Client: The target is the Type I restriction enzyme HindI endonuclease subunit-like C-terminal domain-containing protein: MTFKKTEKEIIKAIVKYDEDAQKMGLSTYEYAFYTAVANNESAKELMGKDKLRELAVVLTETIRKNASIDWTIKENVRAKMKVAVKRLLRKYGYPPDMQLLATETVLKQAEKIAEEIVNND

The starting nanobody, numbered sequentially, is: QVQLQESGGGSVQPGGSLTLSCAASGYDENVIAMGWFRQAPGKENEGVAAITRFVGLTTYADSVKGRFTISRDNAKDTVYLRMNSLKPEDTAIYYCASLRRFYLDTSDVVYWGQGTQVTVSS

This is the structural model for those sequences.
Amino acid sequence: MTFKKTEKEIIKAIVKYDEDAQKMGLSTYEYAFYTAVANNESAKELMGKDKLRELAVVLTETIRKNASIDWTIKENVRAKMKVAVKRLLRKYGYPPDMQLLATETVLKQAEKIAEEIVNND
Amino acid sequence: QVQLQESGGGSVQPGGSLTLSCAASGYDENVIAMGWFRQAPGKENEGVAAITRFVGLTTYADSVKGRFTISRDNAKDTVYLRMNSLKPEDTAIYYCASLRRFYLDTSDVVYWGQGTQVTVSS
Repeated sequence: MTFKKTEKEIIKAIVKYDEDAQKMGLSTYEYAFYTAVANNESAKELMGKDKLRELAVVLTETIRKNASIDWTIKENVRAKMKVAVKRLLRKYGYPPDMQLLATETVLKQAEKIAEEIVNND
Repeated sequence: QVQLQESGGGSVQPGGSLTLSCAASGYDENVIAMGWFRQAPGKENEGVAAITRFVGLTTYADSVKGRFTISRDNAKDTVYLRMNSLKPEDTAIYYCASLRRFYLDTSDVVYWGQGTQVTVSS
């Protein structure tokens, strides 16, 4: 048996996510990147909430500047984005042993956001 | 709450240099950057430069790239704008600002300073 989410459960989760973003003073997209980089307790302890929040805002801007609809398909564009994200994590002092995993998590989150933009407008 | 105090404005000849300072006091968790905006006579405010709070990433308006440098002394809670190769077009009131984002957009300003006049005349 597998559970399937109902439409009501999906809507409730979206509303909760938006509320959590507002509490952090972040847009929905910025909060998505915040959760991607803050999903690591050693990163939270080493960097703190405010530095991770700044990182999330800067990641969002960096991805927007380098994103196009085809970046998830074209290897050279995706590689350029990966380099940019990894550089930011290093500049912010993200734990070195977690930088590769966090980079891939941020890129996956950016891919999800790009798919939502294409599908909705 | 954050209070901002600018200093360093004045008059210079074209090609001259000035350094503006902005001392910040207080704290607001929603502020992630500080920067400078300017308003020339009869024009709207435009962003000049911004610097992020923790790592010091910078952004500049195209019109000032290569001539202006923003920097930060976190020990003094002070932001500086070094302005070189000044032109008459740089004449404006310069405002220090604290920002919720580091985009050069007035809609992101949380606190404004009082402004300091910079005049570049031939």

Consultant: All structures and binding effects here are computed, not measured.

Client: Tell me what Phe54 to Arg, Val55 to Lys and Leu57 to Ile do to affinity.

Consultant: They lower it sharply, by prediction. These CDR2 residues originally lie against the target's Asp50, Lys51, Glu54, Val58, Lys91 and Tyr92. The variant has no reliable pose, though new positive charges near those lysines may be unwelcome.

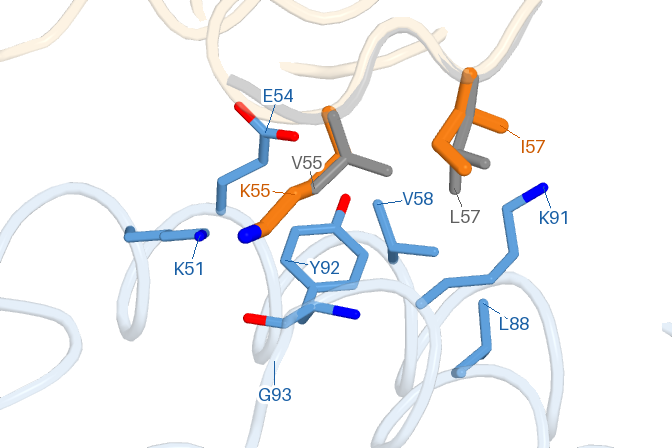
Val55 to Lys and Leu57 to Ile, overlaid on the earlier pose near target Lys91 and Tyr92, with old side chains gray, new ones orange and target residues blue. Each close-up shows one of several predicted models, with close polar atoms joined by dashes; the description keeps to bonds found in a majority of the models.

Client: With Thr52 to Phe and Phe102 to Trp, would the complex be more or less stable?

Consultant: Much less stable, as modelled. Thr52 hydrogen-bonds to target Glu54, and Phe102 in CDR3 meets target Glu61. Phenylalanine cannot make that bond, and both replacements are bulkier, but no trustworthy pose emerges.

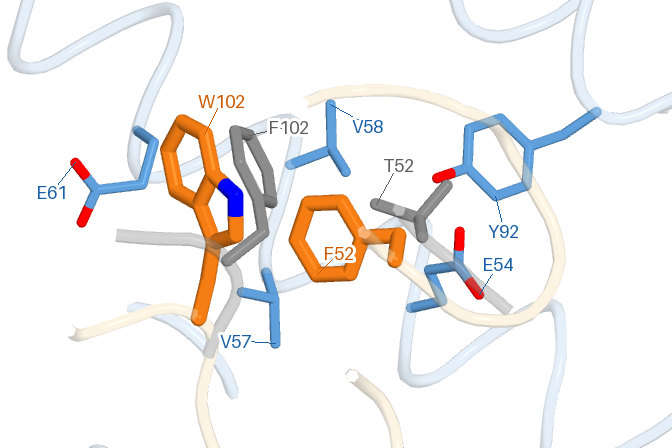
Thr52 to Phe and Phe102 to Trp, near target Glu54 and Glu61.

Client: Any binding benefit from Tyr103 to Arg and Asp105 to Arg?

Consultant: Yes, a predicted benefit, making this the incumbent. Arg103 keeps tyrosine's contact with target Glu61, and both arginines form salt bridges with target Asp121, where Asp105 had no steady partner. That charge pairing seems to outweigh Arg103's nearness to target Arg64 and some contacts lost by binder Arg101.

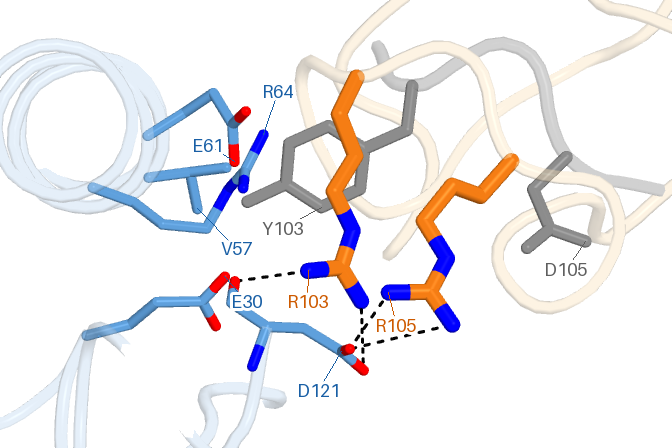
Tyr103 to Arg and Asp105 to Arg, near target Glu61, Arg64 and Asp121.

Client: Would Asn30 to Phe, Phe54 to His and Phe102 to Leu bind better or worse than the incumbent?

Consultant: Neither; the prediction is about the same. In CDR1, Asn30 hydrogen-bonds to target Arg53; phenylalanine bonds there through backbone and adds contact with target Met24 and Gly25. His54 keeps the old contacts, while Leu102 gives up the target's Val58, which Phe102 now touches. Gains and losses may cancel.

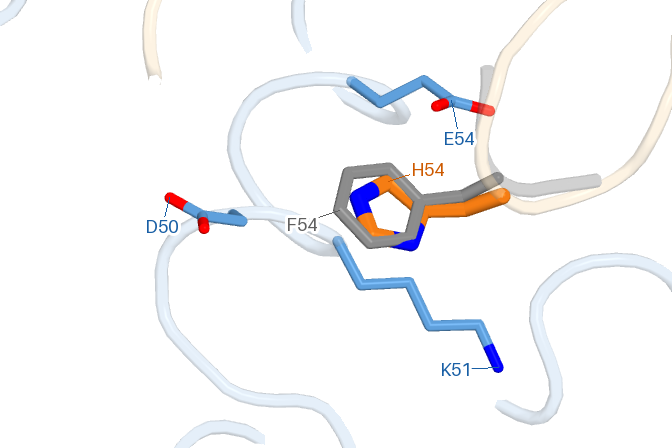
Phe54 to His, beside target Asp50, Lys51 and Glu54.

Client: Judge Asn30 to His with Arg53 to Ile: does binding drop?

Consultant: No, predicted binding holds steady, so the incumbent stays. His30 trades the bond to target Arg53 for contact with target Gly25. Binder position 53 holds target Glu54 through a backbone hydrogen bond, which isoleucine preserves.

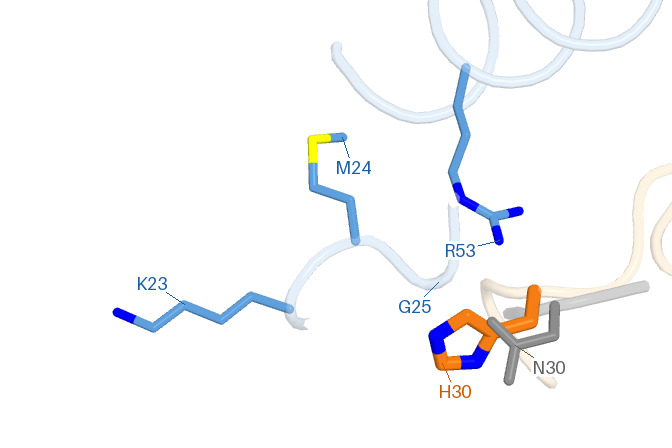
Asn30 to His, near target Gly25 and Arg53.

Client: Is Asn30 to His and Arg53 to Ile, plus Val55 to Ala, harmful or helpful?

Consultant: Helpful, the models suggest, and all three carry forward. The first two were neutral together, which points to alanine in this setting. It keeps valine's backbone bond to target Glu54 and its contact with target Lys91 and Tyr92, so the contacts don't explain the gain.

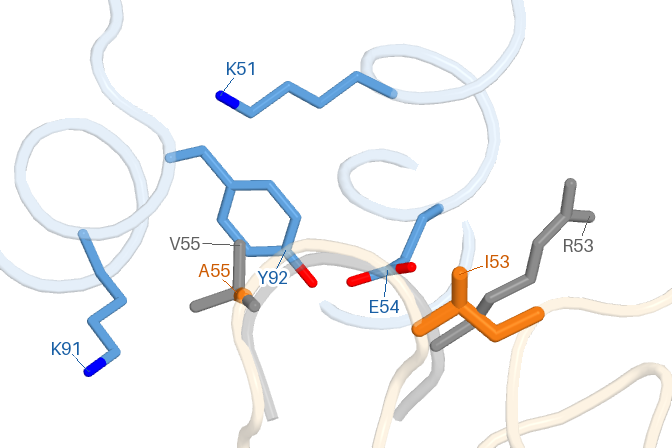
Val55 to Ala and Arg53 to Ile, near target Glu54, Lys91 and Tyr92.

Client: What do Tyr27 to Leu, Thr52 to Ser and Thr59 to Val do to affinity?

Consultant: They lower predicted affinity greatly. Leu27 loses tyrosine's hydrogen bond to target Asp50. Ser52 still bonds to target Glu54 but, lacking threonine's methyl, no longer nestles against it. Val59 loses a faint touch on target Lys65. The blame cannot be divided.

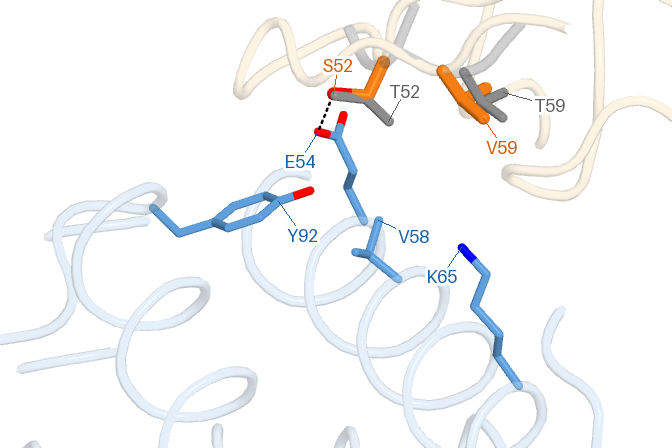
Thr52 to Ser and Thr59 to Val, near target Glu54 and Lys65.

Client: If Phe54 to Ile and Arg100 to Gln went in, would the complex be more or less stable?

Consultant: About equally stable, by prediction. Ile54 keeps the contacts with target Asp50, Lys51 and Glu54, so a ring seems unnecessary. Position 100 only grazes target Val57 either way. Binder Tyr27 loses its hydrogen bond without evident cost.

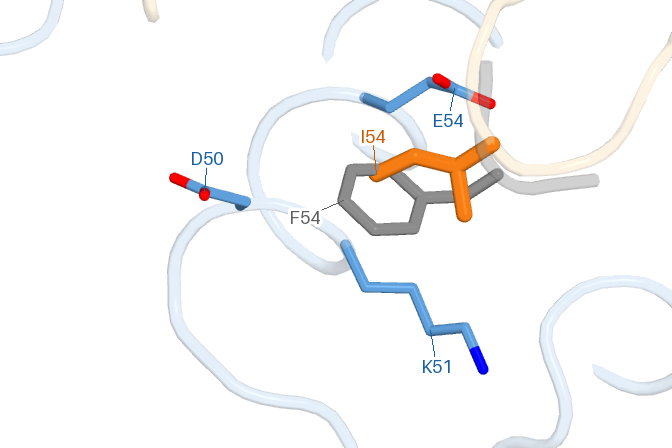
Phe54 to Ile, beside target Asp50, Lys51 and Glu54.

Client: Any benefit from Ala55 to Leu, Arg101 to Gln and Arg103 to Gln?

Consultant: None. They are a large predicted liability, with no dependable pose. Glutamine cannot replace Arg101's salt bridge to target Glu30, or Arg103's to target Glu61 and Asp121. Leucine might also crowd alanine's place by target Tyr92.

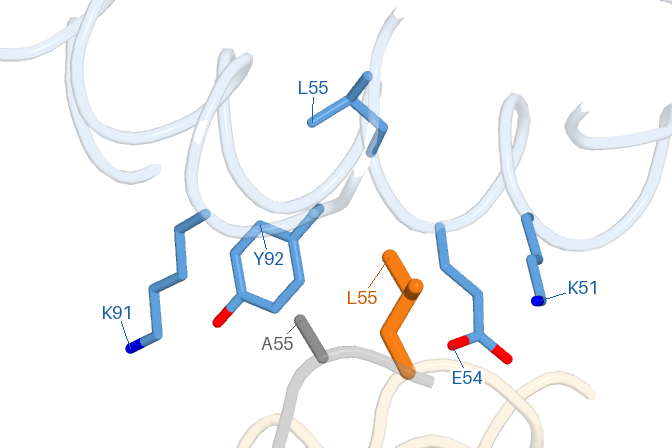
Ala55 to Leu, near target Glu54, Lys91 and Tyr92.

Client: Would Ala55 to Val, Phe102 to Glu and Arg105 to Asn bind better or worse?

Consultant: Worse than the incumbent, as computed. Val55 keeps alanine's contacts, but Glu102 hardly reaches target Val58, and Asn105 loses the salt bridge to target Asp121. Glutamate is plausibly a poor partner for a hydrophobic valine.

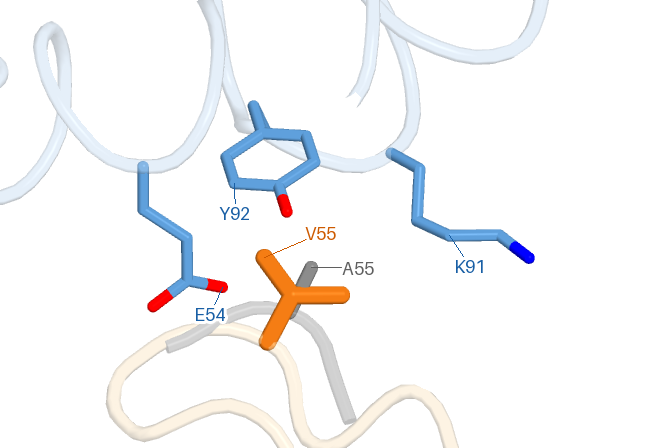
Ala55 to Val, near target Glu54, Lys91 and Tyr92.

Client: Judge Ile32 to Val, Ile53 to Leu and Ala55 to Val: does binding drop?

Consultant: No, modelled binding holds steady. Val32 still meets target Glu54 and Val57, and Leu53 keeps its backbone bond. Val55 loses its own bond to Glu54 but stays against target Lys91 and Tyr92. Alanine's advantage may therefore depend on its neighbours.

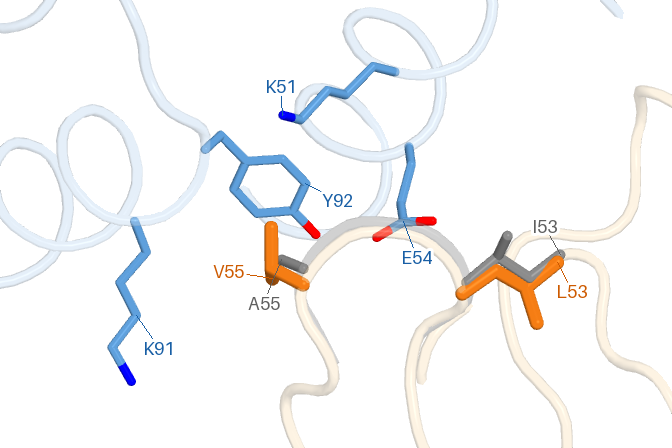
Ala55 to Val and Ile53 to Leu, near target Glu54 and Tyr92.

Client: Are Glu29 to Arg and Ile32 to Arg harmful or helpful?

Consultant: Very harmful, the predictions suggest, and the pose becomes uncertain. Glu29 has a backbone bond to target Arg53, and Ile32 rests against target Glu54 and Val57. Long, positive side chains could crowd this spot and repel that arginine.

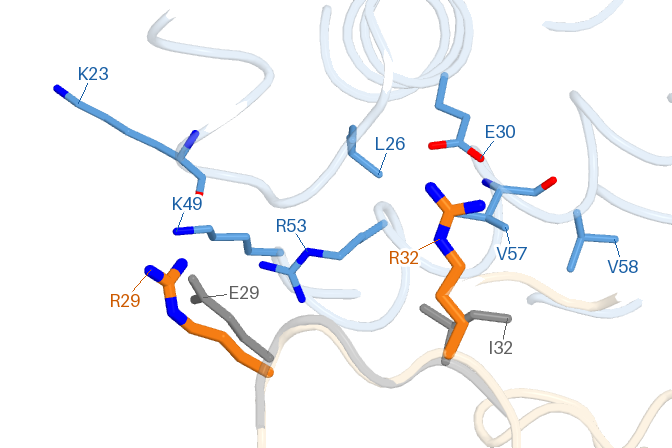
Glu29 to Arg and Ile32 to Arg, overlaid on the earlier pose near target Arg53 and Val57.

Client: Tell me what Ile32 to Tyr, Ala55 to Ser and Arg105 to Gly do to affinity.

Consultant: They cut predicted affinity steeply, leaving no credible pose. Tyrosine may be too large for isoleucine's place by target Val57, serine adds polarity by target Tyr92, and glycine cannot pair with target Asp121. Any could contribute.

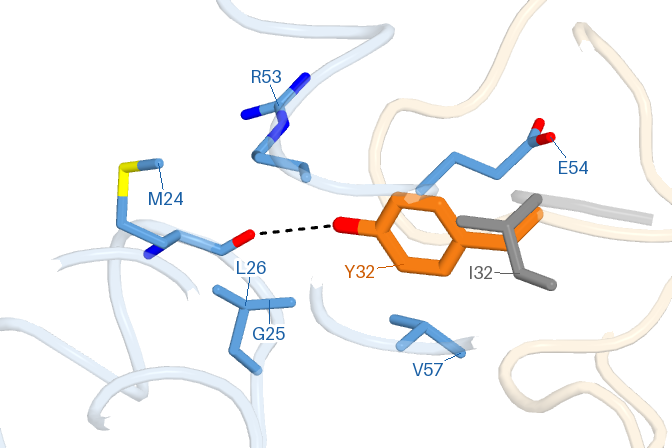
Ile32 to Tyr, near target Arg53, Glu54 and Val57.

Client: With Ile32 to Arg, Thr52 to Ile and Leu57 to Lys, is the complex more or less stable?

Consultant: Far less stable in the models, with no settled pose. Isoleucine lacks the hydroxyl that Thr52 offers target Glu54. The other changes put charge where hydrophobic side chains met target Val57, Val58 and Tyr92, with Lys57 possibly repelled by target Lys91.

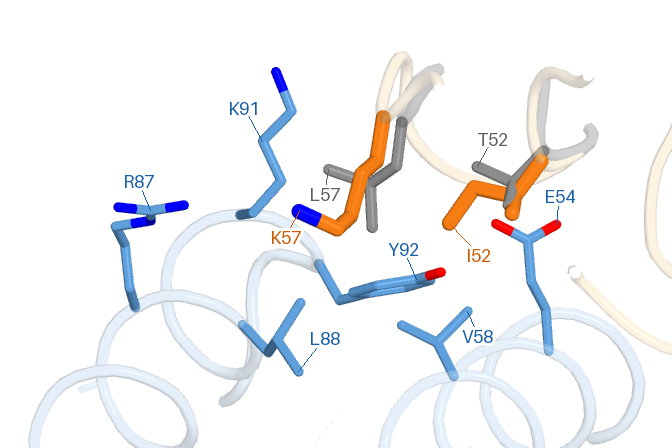
Leu57 to Lys and Thr52 to Ile, overlaid on the earlier pose near target Glu54, Val58 and Lys91.

Client: Any benefit from Tyr27 to Gly, Leu57 to Phe and Arg105 to Leu?

Consultant: None; the predicted penalty is large. Phe57 adds target Leu88 to leucine's contacts, but Gly27 loses the bond to target Asp50, Leu105 loses the bridge to target Asp121, and binder Phe102 leaves target Val58. Extra contact at one site does not guarantee a gain.

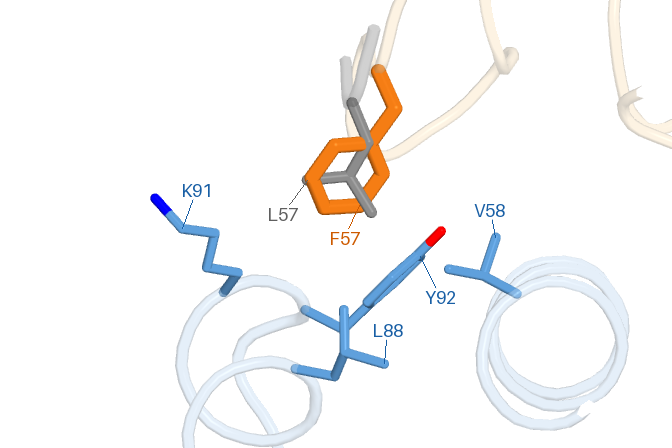
Leu57 to Phe, near target Val58, Leu88, Lys91 and Tyr92.

Client: Would Asp28 to Ala, Val31 to Ala and Arg100 to Asn bind better or worse?

Consultant: Better, by prediction, so this becomes the incumbent. None of these positions has firm target contact before or after. Elsewhere, binder His30 gains a hydrogen bond to the backbone of target Lys23, while binder Tyr27 and Glu29 lose theirs. CDR1 may settle differently, but the cause is unclear.

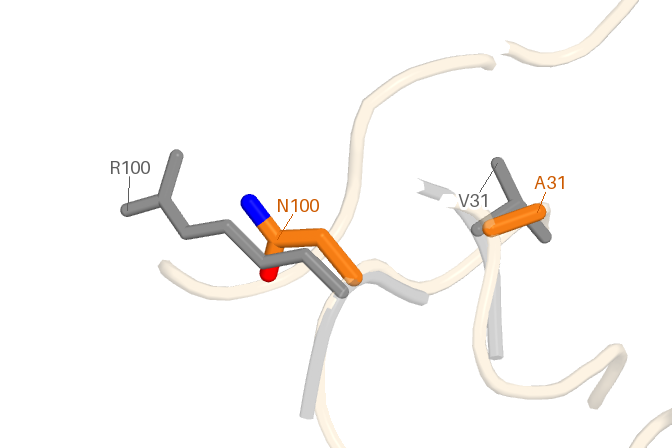
Val31 to Ala and Arg100 to Asn, with no target residue close enough to be drawn.

Client: Judge Ile32 to Ala, Phe54 to His and Arg101 to Lys: does binding drop?

Consultant: No, it is expected to hold steady, and the incumbent remains. Ala32 keeps target Val57 but loses target Glu54, and His54 matches phenylalanine's contacts. Lys101 drops the bond to target Gly25 yet retains the salt bridge to target Glu30, suggesting that charge is what matters there.

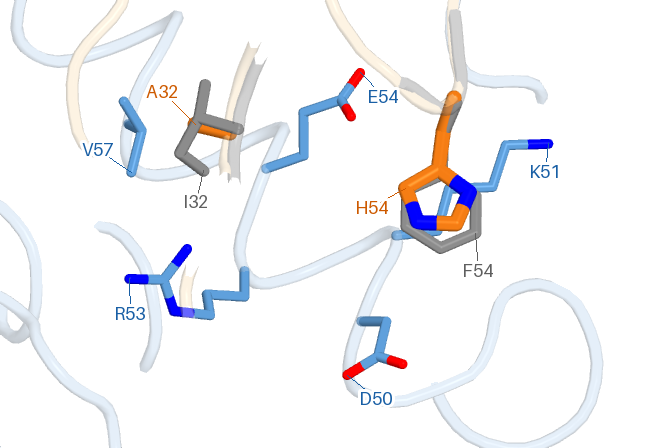
Phe54 to His and Ile32 to Ala, near target Asp50, Glu54 and Val57.

Client: Which design is best overall?

Consultant: The one carrying Asp28 to Ala, Asn30 to His, Val31 to Ala, Arg53 to Ile, Val55 to Ala, Arg100 to Asn, Tyr103 to Arg and Asp105 to Arg. It is predicted to bind far better than the start, with moderate confidence in its interface: QVQLQESGGGSVQPGGSLTLSCAASGYAEHAIAMGWFRQAPGKENEGVAAITIFAGLTTYADSVKGRFTISRDNAKDTVYLRMNSLKPEDTAIYYCASLNRFRLRTSDVVYWGQGTQVTVSS

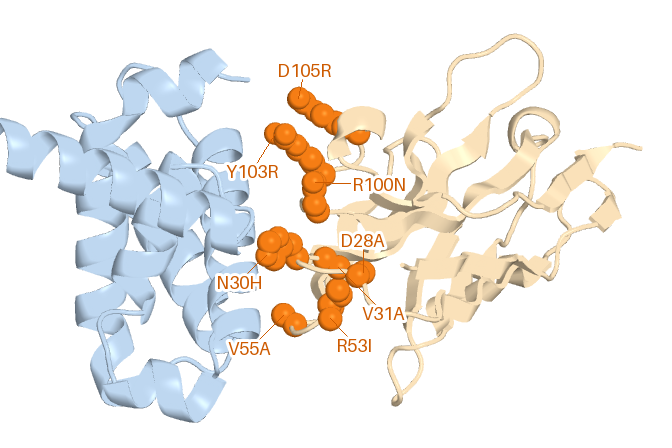
The whole final complex, target pale blue and binder pale orange, with changed side chains as orange spheres.

Client: What does this target want from a binder?

Consultant: The predictions favor a CDR2 gathered around target Glu54, with threonine at binder position 52 and backbone bonds from 53 to 55. Position 54 accepts Phe, His or Ile. They favor a small residue at 55 and leucine at 57 against target Tyr92, a modest hydrophobic side chain at 32 against target Val57, and phenylalanine at 102 against target Val58. His30 reaches target Lys23 to Gly25. CDR3 does best with positive charge at 101 for target Glu30, and at 103 and 105 for target Asp121.

Designs fare poorly when they remove those charges, replace Thr52, or put bulky or charged residues at 32, 55 or 57. Those changes all came in combinations, so each warning is an inference.